Fitting a minibinder to a Bacilli transglycosylase

The site on this transglycosylase from Bacilli posed a problem of mixed chemistry: aromatic and aliphatic side chains lay among lysines, glutamates and glutamines, so a binder had to cover nonpolar surface without stranding polar groups. All structures were computed, and the effect of each substitution was inferred from a prediction rather than measured.

Target sequence: MGTEHQTCMCDECGTMLLVKGCSKVRKHDDGIREHYIKCPRCRTEYTSYYTNADIRRMQQKVKKLFALRATMKKETAFDLYTKKLKEAQKKLEAAMLQLKEEMSTPHPKISEG

Starting 70-residue minibinder: MHNLFFMAIWYIRLLESLGYRLESSEFRRDEEDGEEVMVFEFRNDRGNRVRLVATKSRDGRESVDMEFLD

Here is the predicted structure of the unmutated complex.
Amino acid sequence: MGTEHQTCMCDECGTMLLVKGCSKVRKHDDGIREHYIKCPRCRTEYTSYYTNADIRRMQQKVKKLFALRATMKKETAFDLYTKKLKEAQKKLEAAMLQLKEEMSTPHPKISEG
Amino acid sequence: MHNLFFMAIWYIRLLESLGYRLESSEFRRDEEDGEEVMVFEFRNDRGNRVRLVATKSRDGRESVDMEFLD
């Protein structure tokens, strides 16, 4: 029910896509996984994000902190867990951005030492 | 435009795995500076609400802010 309503528009052909139905995962070397969206009409692929082992550990930390914060009723713990969650999110987002840039550049690990 | 919020996709799947359902989304683009913003609002069966605010600057940098509304 949830993500089946998240939509986006293909830049290439203009088709409206249900994100969950078009999401795919591709494995790369060194434990890197690419999450992408593939348009069912024009078959254009759009990389959403990459993960590696460190990023996946960070994702699990964010998920754990979110689950703890989201199930709490006591406001005395809200600020602490919200702060911890925000810190974990910043680390995760920085790491994901860096990996995505590395995977997108013409000089990744192959052409440099 | 669909490329706007790649970082948000993972957060949306996270919220869904925790029982949240997407209630609404709203897209805005600032024609002057090219900044794009998508606001997603979620609710779970307990009535708890979360808002994701995904921002994409003109240079393609993305950020996601998560707000607990309850």
């Amino acid at each position: 029910m949830g993500t089946e309503h998240q939509t986006c528009m293909c830049d290439e052909c203009g088709t409206m896509l249900l994100v969950k139905g078009c999401s795919k995962v591709r494995k790369h070397d060194d434990g890197i996984r690419e999450h992408y969206i593939k348009c069912p009409r024009c078959r254009t692929e759009y990389t959403s994000y990459y993960t590696n082992a460190d990023i996946r550990r960070m994702q699990q930390k964010v998920k754990k902190l979110f689950a703890l914060r989201a199930t709490m009723k006591k406001e005395t713990a809200f600020d602490l867990y919200t702060k911890k969650l925000k810190e974990a999110q910043k680390k995760l987002e920085a790491a994901m951005l860096q990996l995505k840039e590395e995977m997108s550049t013409p000089h990744p690990k192959i052409s440099e030492g | 435009m669909h490329n706007l919020f790649f970082m948000a996709i993972w957060y949306i799947r996270l919220l869904e795995s925790l029982g949240y359902r997407l209630e609404s989304s709203e897209f805005r683009r600032d024609e002057e500076d090219g900044e794009e913003v998508m606001v997603f609002e979620f609710r779970n069966d307990r009535g708890n609400r979360v808002r994701l605010v995904a921002t994409k600057s003109r240079d393609g940098r993305e950020s996601v802010d998560m707000e607990f509304l309850d």

The binder's first helix lay against target helices and strands, its N-terminal loop reached target M9 and D11, and its fourth strand met target F66 and K86. Each candidate was made from the best design so far, termed the baseline.

The first candidate carried F6L, replacing a helix phenylalanine that rested against target Y46, T47 and S48. It was predicted to bind about as tightly as the baseline and was not kept. Leucine touched target Y49 and M96 instead, perhaps an even trade of nonpolar contact.

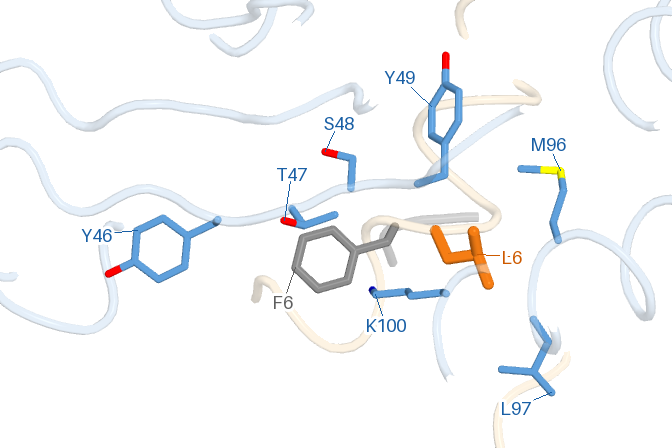
F6L, with the old side chain gray, the new one orange, and target residues including Y46, Y49 and M96 blue. Throughout, dashed lines are the polar contacts of just the one model drawn; the text counts only contacts that most of the models share.

N3L/W10F changed a loop asparagine that grazed target D11 and Y46 and a helix tryptophan seated among target Y49, Q59, V62 and L92. With both applied, predicted binding was reduced. L3 met target C8, while F10 gained target K63 but lost Y49. The smaller ring may have filled the site less well, although neither substitution was tested alone.

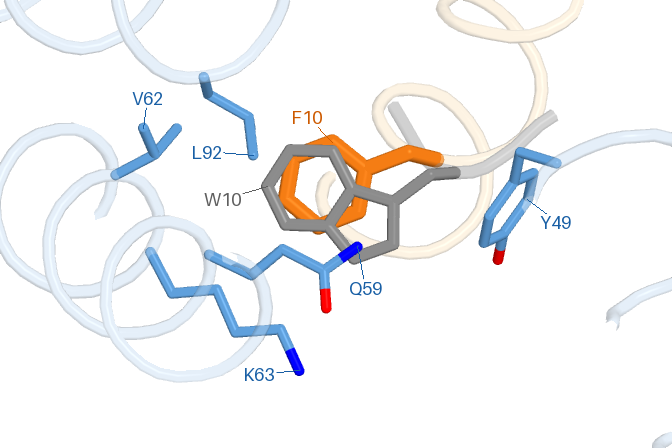
W10F with target Y49, Q59, V62, K63 and L92.

R13K exchanged a helix arginine that only brushed target S23. The model suggested that affinity stayed about where it was, and arginine remained. Lysine skimmed target S23, H35 and Y49, apparently preserving the charge while adding little.

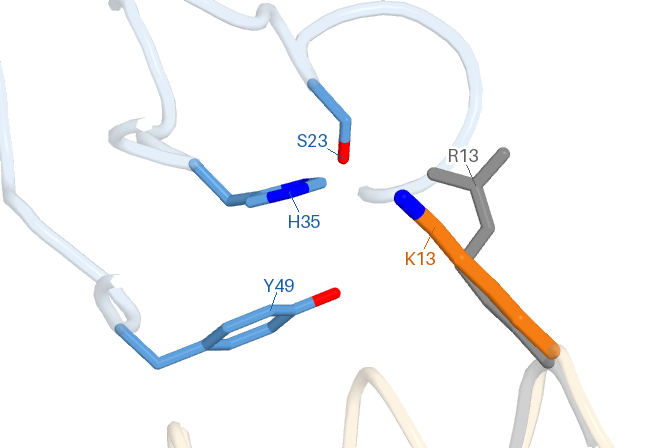
R13K beside target S23, H35 and Y49.

F6P removed the ring lying against target Y46, T47 and S48. This candidate was predicted to associate more readily and became the baseline. Of those partners proline kept only S48, while binder L22 gained contact with target H5. Proline often suits the start of a helix, and its rigidity may have helped where leucine had not.

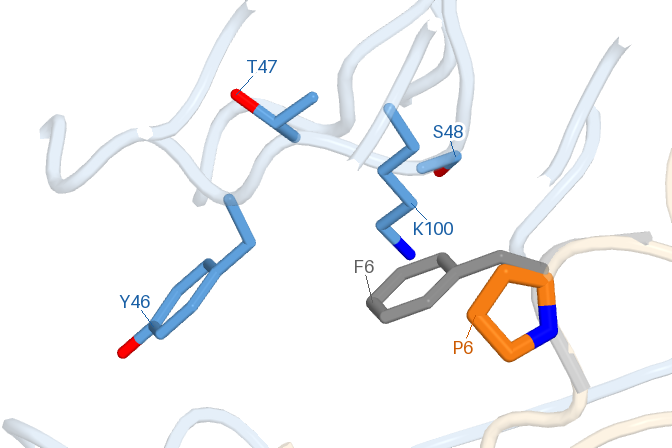
F6P near target Y46, T47 and S48.

E16K/D65S replaced acids that formed salt bridges, from the helix to target K20 and from the fourth strand to target K86. The product was expected to bind less avidly. K16 only grazed target E4, S65 had no stable partner, and binder Y11 lost its hydrogen bonds to target Q89 and E93. Either broken charge pair could have been responsible.

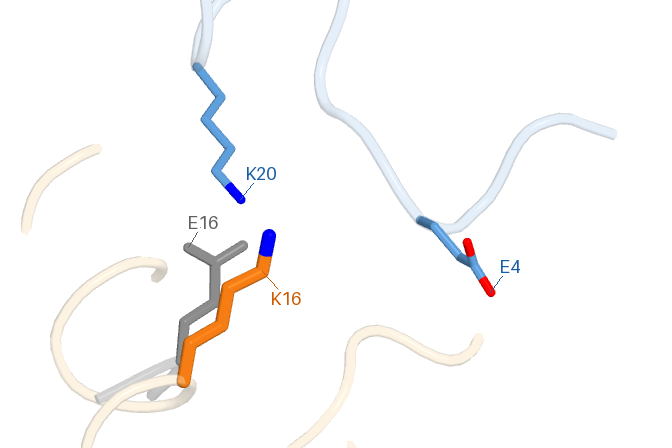
E16K with target E4 and K20.

L22E altered a first-strand leucine that lay against target E4 and H5 and shared a backbone hydrogen bond with E4. As modelled, it was a weaker binder. Glutamate held no steady contact, and binder Y11 lost its hydrogen bond to target Q89. Repulsion from target E4 plausibly compounded the loss of nonpolar packing.

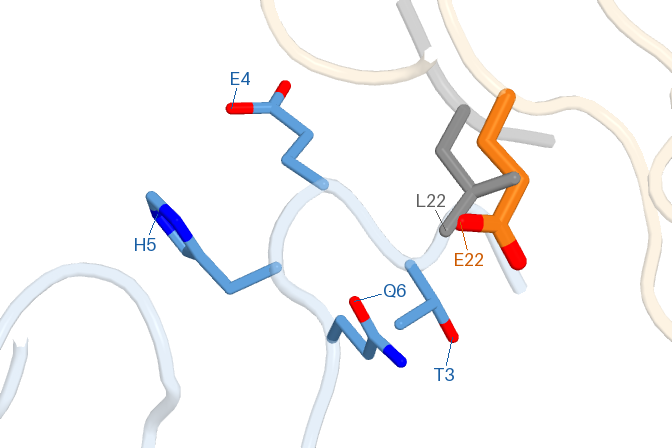
L22E beside target T3, E4, H5 and Q6.

F40W enlarged a second-strand ring that touched target Q6. The resulting binder was predicted to be looser. Tryptophan still touched Q6, so local contacts did not explain the decline, though the hydrogen bond from binder Y11 to target Q89 again disappeared.

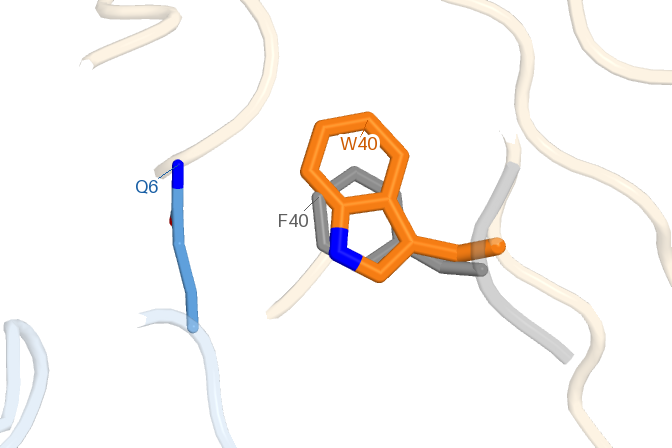
F40W next to target Q6.

L22K placed a positive charge where leucine met target E4 and H5. With it applied, computed binding was reduced. Lysine touched target E4 and hydrogen-bonded to Q6, but the backbone bond was gone and several distant contacts shifted. Since both charges fared poorly, leucine's shape and nonpolar character probably supported the backbone pairing.

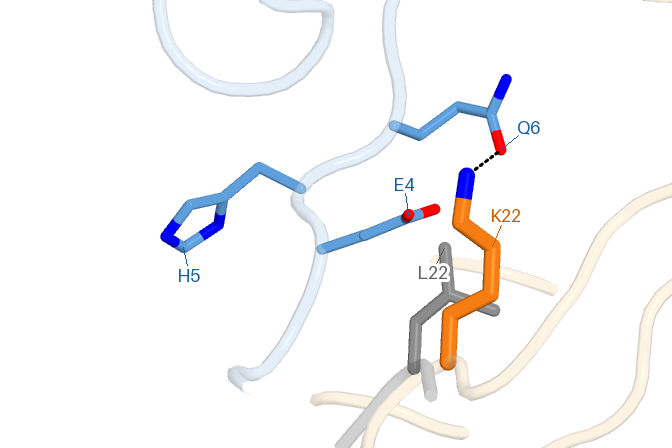
L22K with target E4, H5 and Q6.

M1I/P6Q changed the terminal methionine, nestled against target C8, M9, I37 and Y46, and the proline on target S48. The model put affinity lower than before. Isoleucine kept a backbone hydrogen bond to target D11 but lost M9 and I37, while glutamine added hydrogen bonds to target K100 and the T47 backbone. Lost packing, lost rigidity or both may have outweighed these gains.

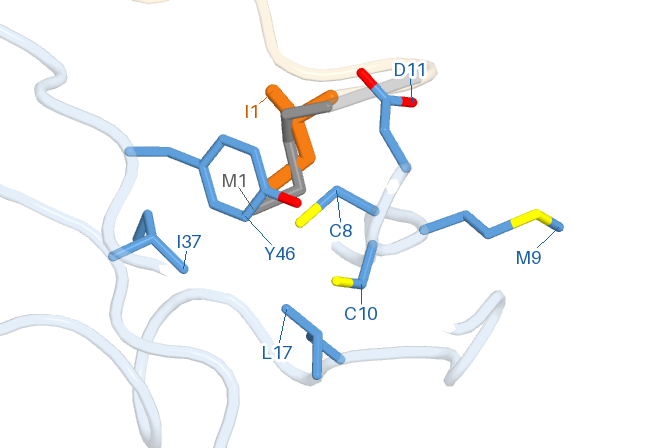
M1I among target C8, M9, D11, I37 and Y46.

Y20M replaced a loop tyrosine leaning on target F66. The candidate was predicted to associate less readily. Methionine found no lasting contact, and binder Y11 lost its hydrogen bond to target E93, despite new packing elsewhere. A flexible chain was probably a poor stand-in for an aromatic ring here.

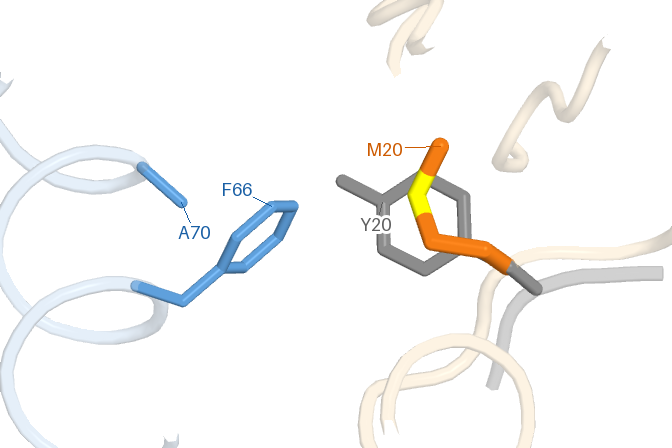
Y20M near target F66 and A70.

L4F/R21S changed a loop leucine touching target C8 and I37 and a first-strand arginine that scarcely reached target T3. The pair was expected to bind more avidly, and both joined F6P in the baseline. F4 spread across target I37, Y46, T47 and S48, S21 stayed peripheral, and binder V64 gained a backbone hydrogen bond to target Q89. The ring may have reclaimed surface vacated by F6P, but its contribution was not isolated.

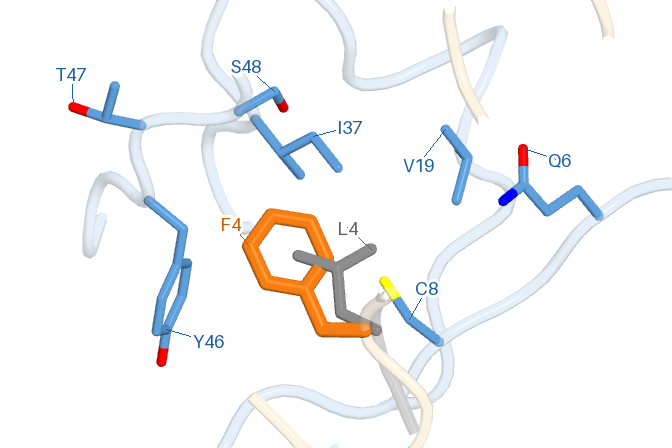
L4F with target C8, I37, Y46, T47 and S48.

L14M altered a helix leucine that by then rested only on target K63. The modelled complex was seemingly stronger, and the substitution was carried forward. Methionine reached target V62 and F66 as well, probably because its longer, unbranched chain fitted between them. Binder S17 and L18 also engaged target K63, and binder R13 met target K20.

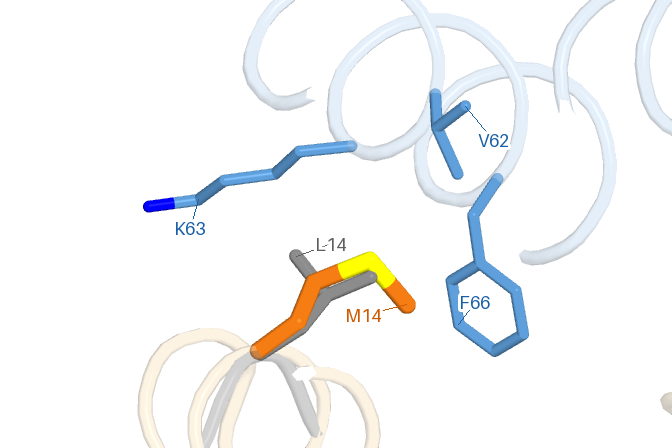
L14M beside target V62, K63 and F66.

M7H/L22Y replaced a helix methionine lying on target E93 and M96, along with the leucine paired with target E4. The result was a looser binder in the prediction. H7 retained only target M96 and Y22 only target H5, while binder S25 lost its hydrogen bond to target E4. Disrupted backbone pairing was again a plausible cause, though histidine may have shared the blame.

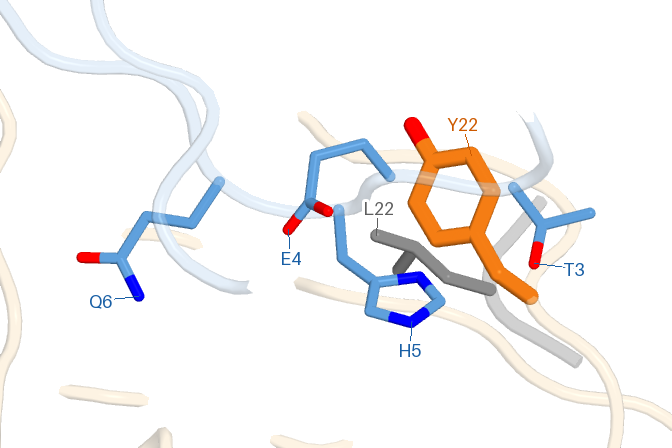
L22Y with target T3, E4, H5 and Q6.

S21E/E23L changed first-strand residues at the fringe, serine near target T3 and glutamate near target G2 and E4. Predicted binding was roughly maintained, and the baseline stood. E21 and L23 merely brushed target T3 and E4, respectively, probably too lightly for their chemistry to matter.

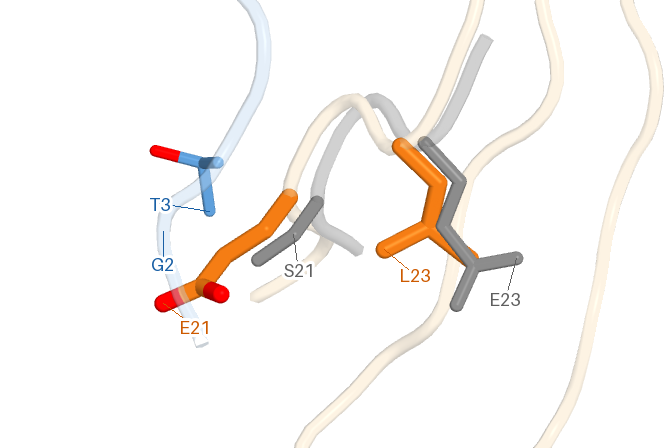
S21E/E23L near target G2 and T3.

S24A/S63A removed hydroxyls from serines in the first and fourth strands, which grazed target E4 and E93. The model left affinity about where it was, and neither was adopted. The alanines made the same faint contacts, suggesting that the hydroxyls contributed little.

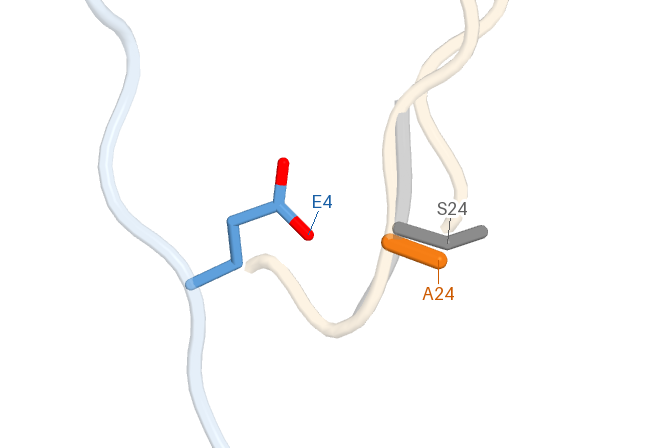
S24A beside target E4.

I12V shortened a helix isoleucine resting on target Q6. The candidate was predicted to associate about as readily as the baseline, which was retained. Valine hardly reached Q6, and binder R13 parted from target K20, so both contacts appeared dispensable.

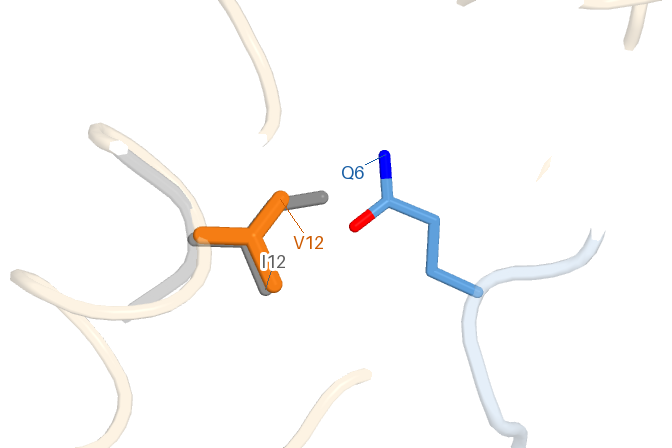
I12V next to target Q6.

Y11I replaced the helix tyrosine that both lay against and hydrogen-bonded to target Q89 and E93. This binder was expected to hold the target less avidly. Isoleucine kept only the packing against Q89, and losses elsewhere included the salt bridge from binder D65 to target K86, although binder E62 paired with target K100. This polar patch probably needed tyrosine's reach and hydroxyl.

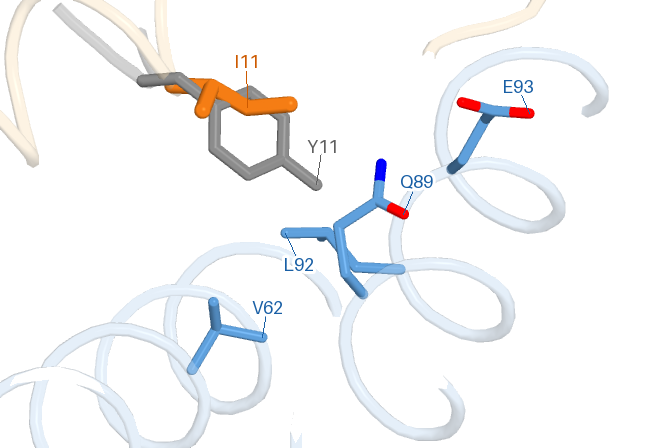
Y11I with target V62, Q89, L92 and E93.

E23S removed the first-strand charge that skirted target G2 and E4. As modelled, it was seemingly no different as a binder and was not kept. Serine stayed in marginal contact with target E4, consistent with a tolerant position.

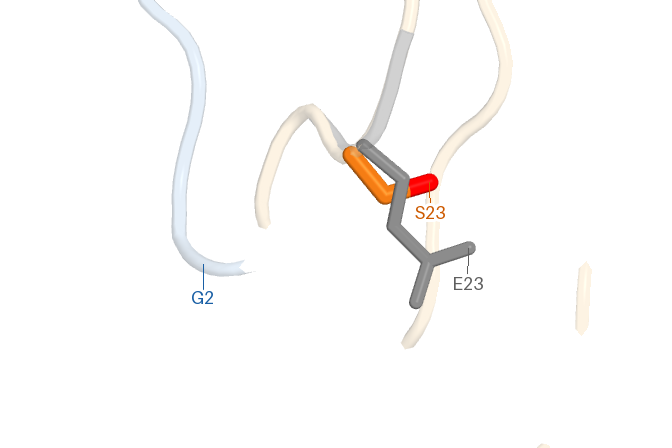
E23S near target G2.

The best design overall was therefore L4F/F6P/L14M/R21S, whose confidently modelled interface was predicted to bind far better than the starting one.

Its sequence: MHNFFPMAIWYIRMLESLGYSLESSEFRRDEEDGEEVMVFEFRNDRGNRVRLVATKSRDGRESVDMEFLD

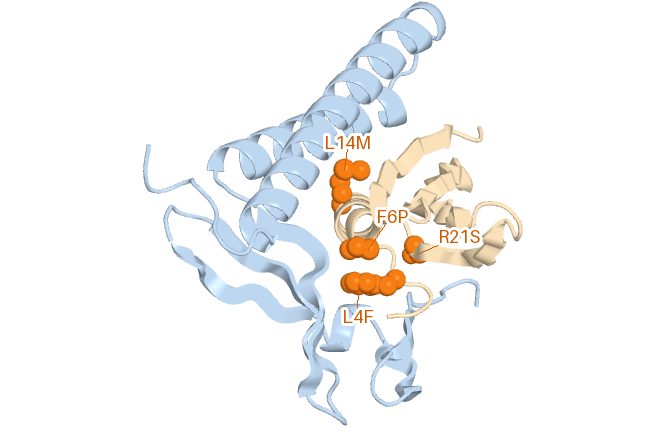
The whole final complex, with the target pale blue, the binder pale orange and the side chains of L4F/F6P/L14M/R21S as orange spheres.

Taken together, the predictions favored a binder helix with a large nonpolar face: M7 against target M96, W10 spanning target Y49 and L92, and a flexible M14 reaching target V62 and F66. Binder L15, L18, M66, F68 and an aromatic Y20 completed the cover around target F66. Near the N terminus, they favored proline at position 6, with binder M1 and F4 on target I37 and Y46. The preferred polar arrangement had binder Y11 hydrogen-bonded to target Q89 and E93, acids at 16 and 65 facing target K20 and K86, and leucine at 22 pairing through its backbone with target E4. Support for binder positions 1, 4, 7, 10, 16 and 65 came from paired substitutions, and that for 15, 18, 66 and 68 from modelled contacts alone.

The predictions disfavored either charge at binder position 22, aliphatic replacements for Y11 or Y20, and tryptophan at 40, and new hydrogen bonds did not reliably repay lost packing. Positions 12, 13, 21, 23, 24 and 63 tolerated the substitutions tried, but offered little evidence of predicted affinity to be gained there.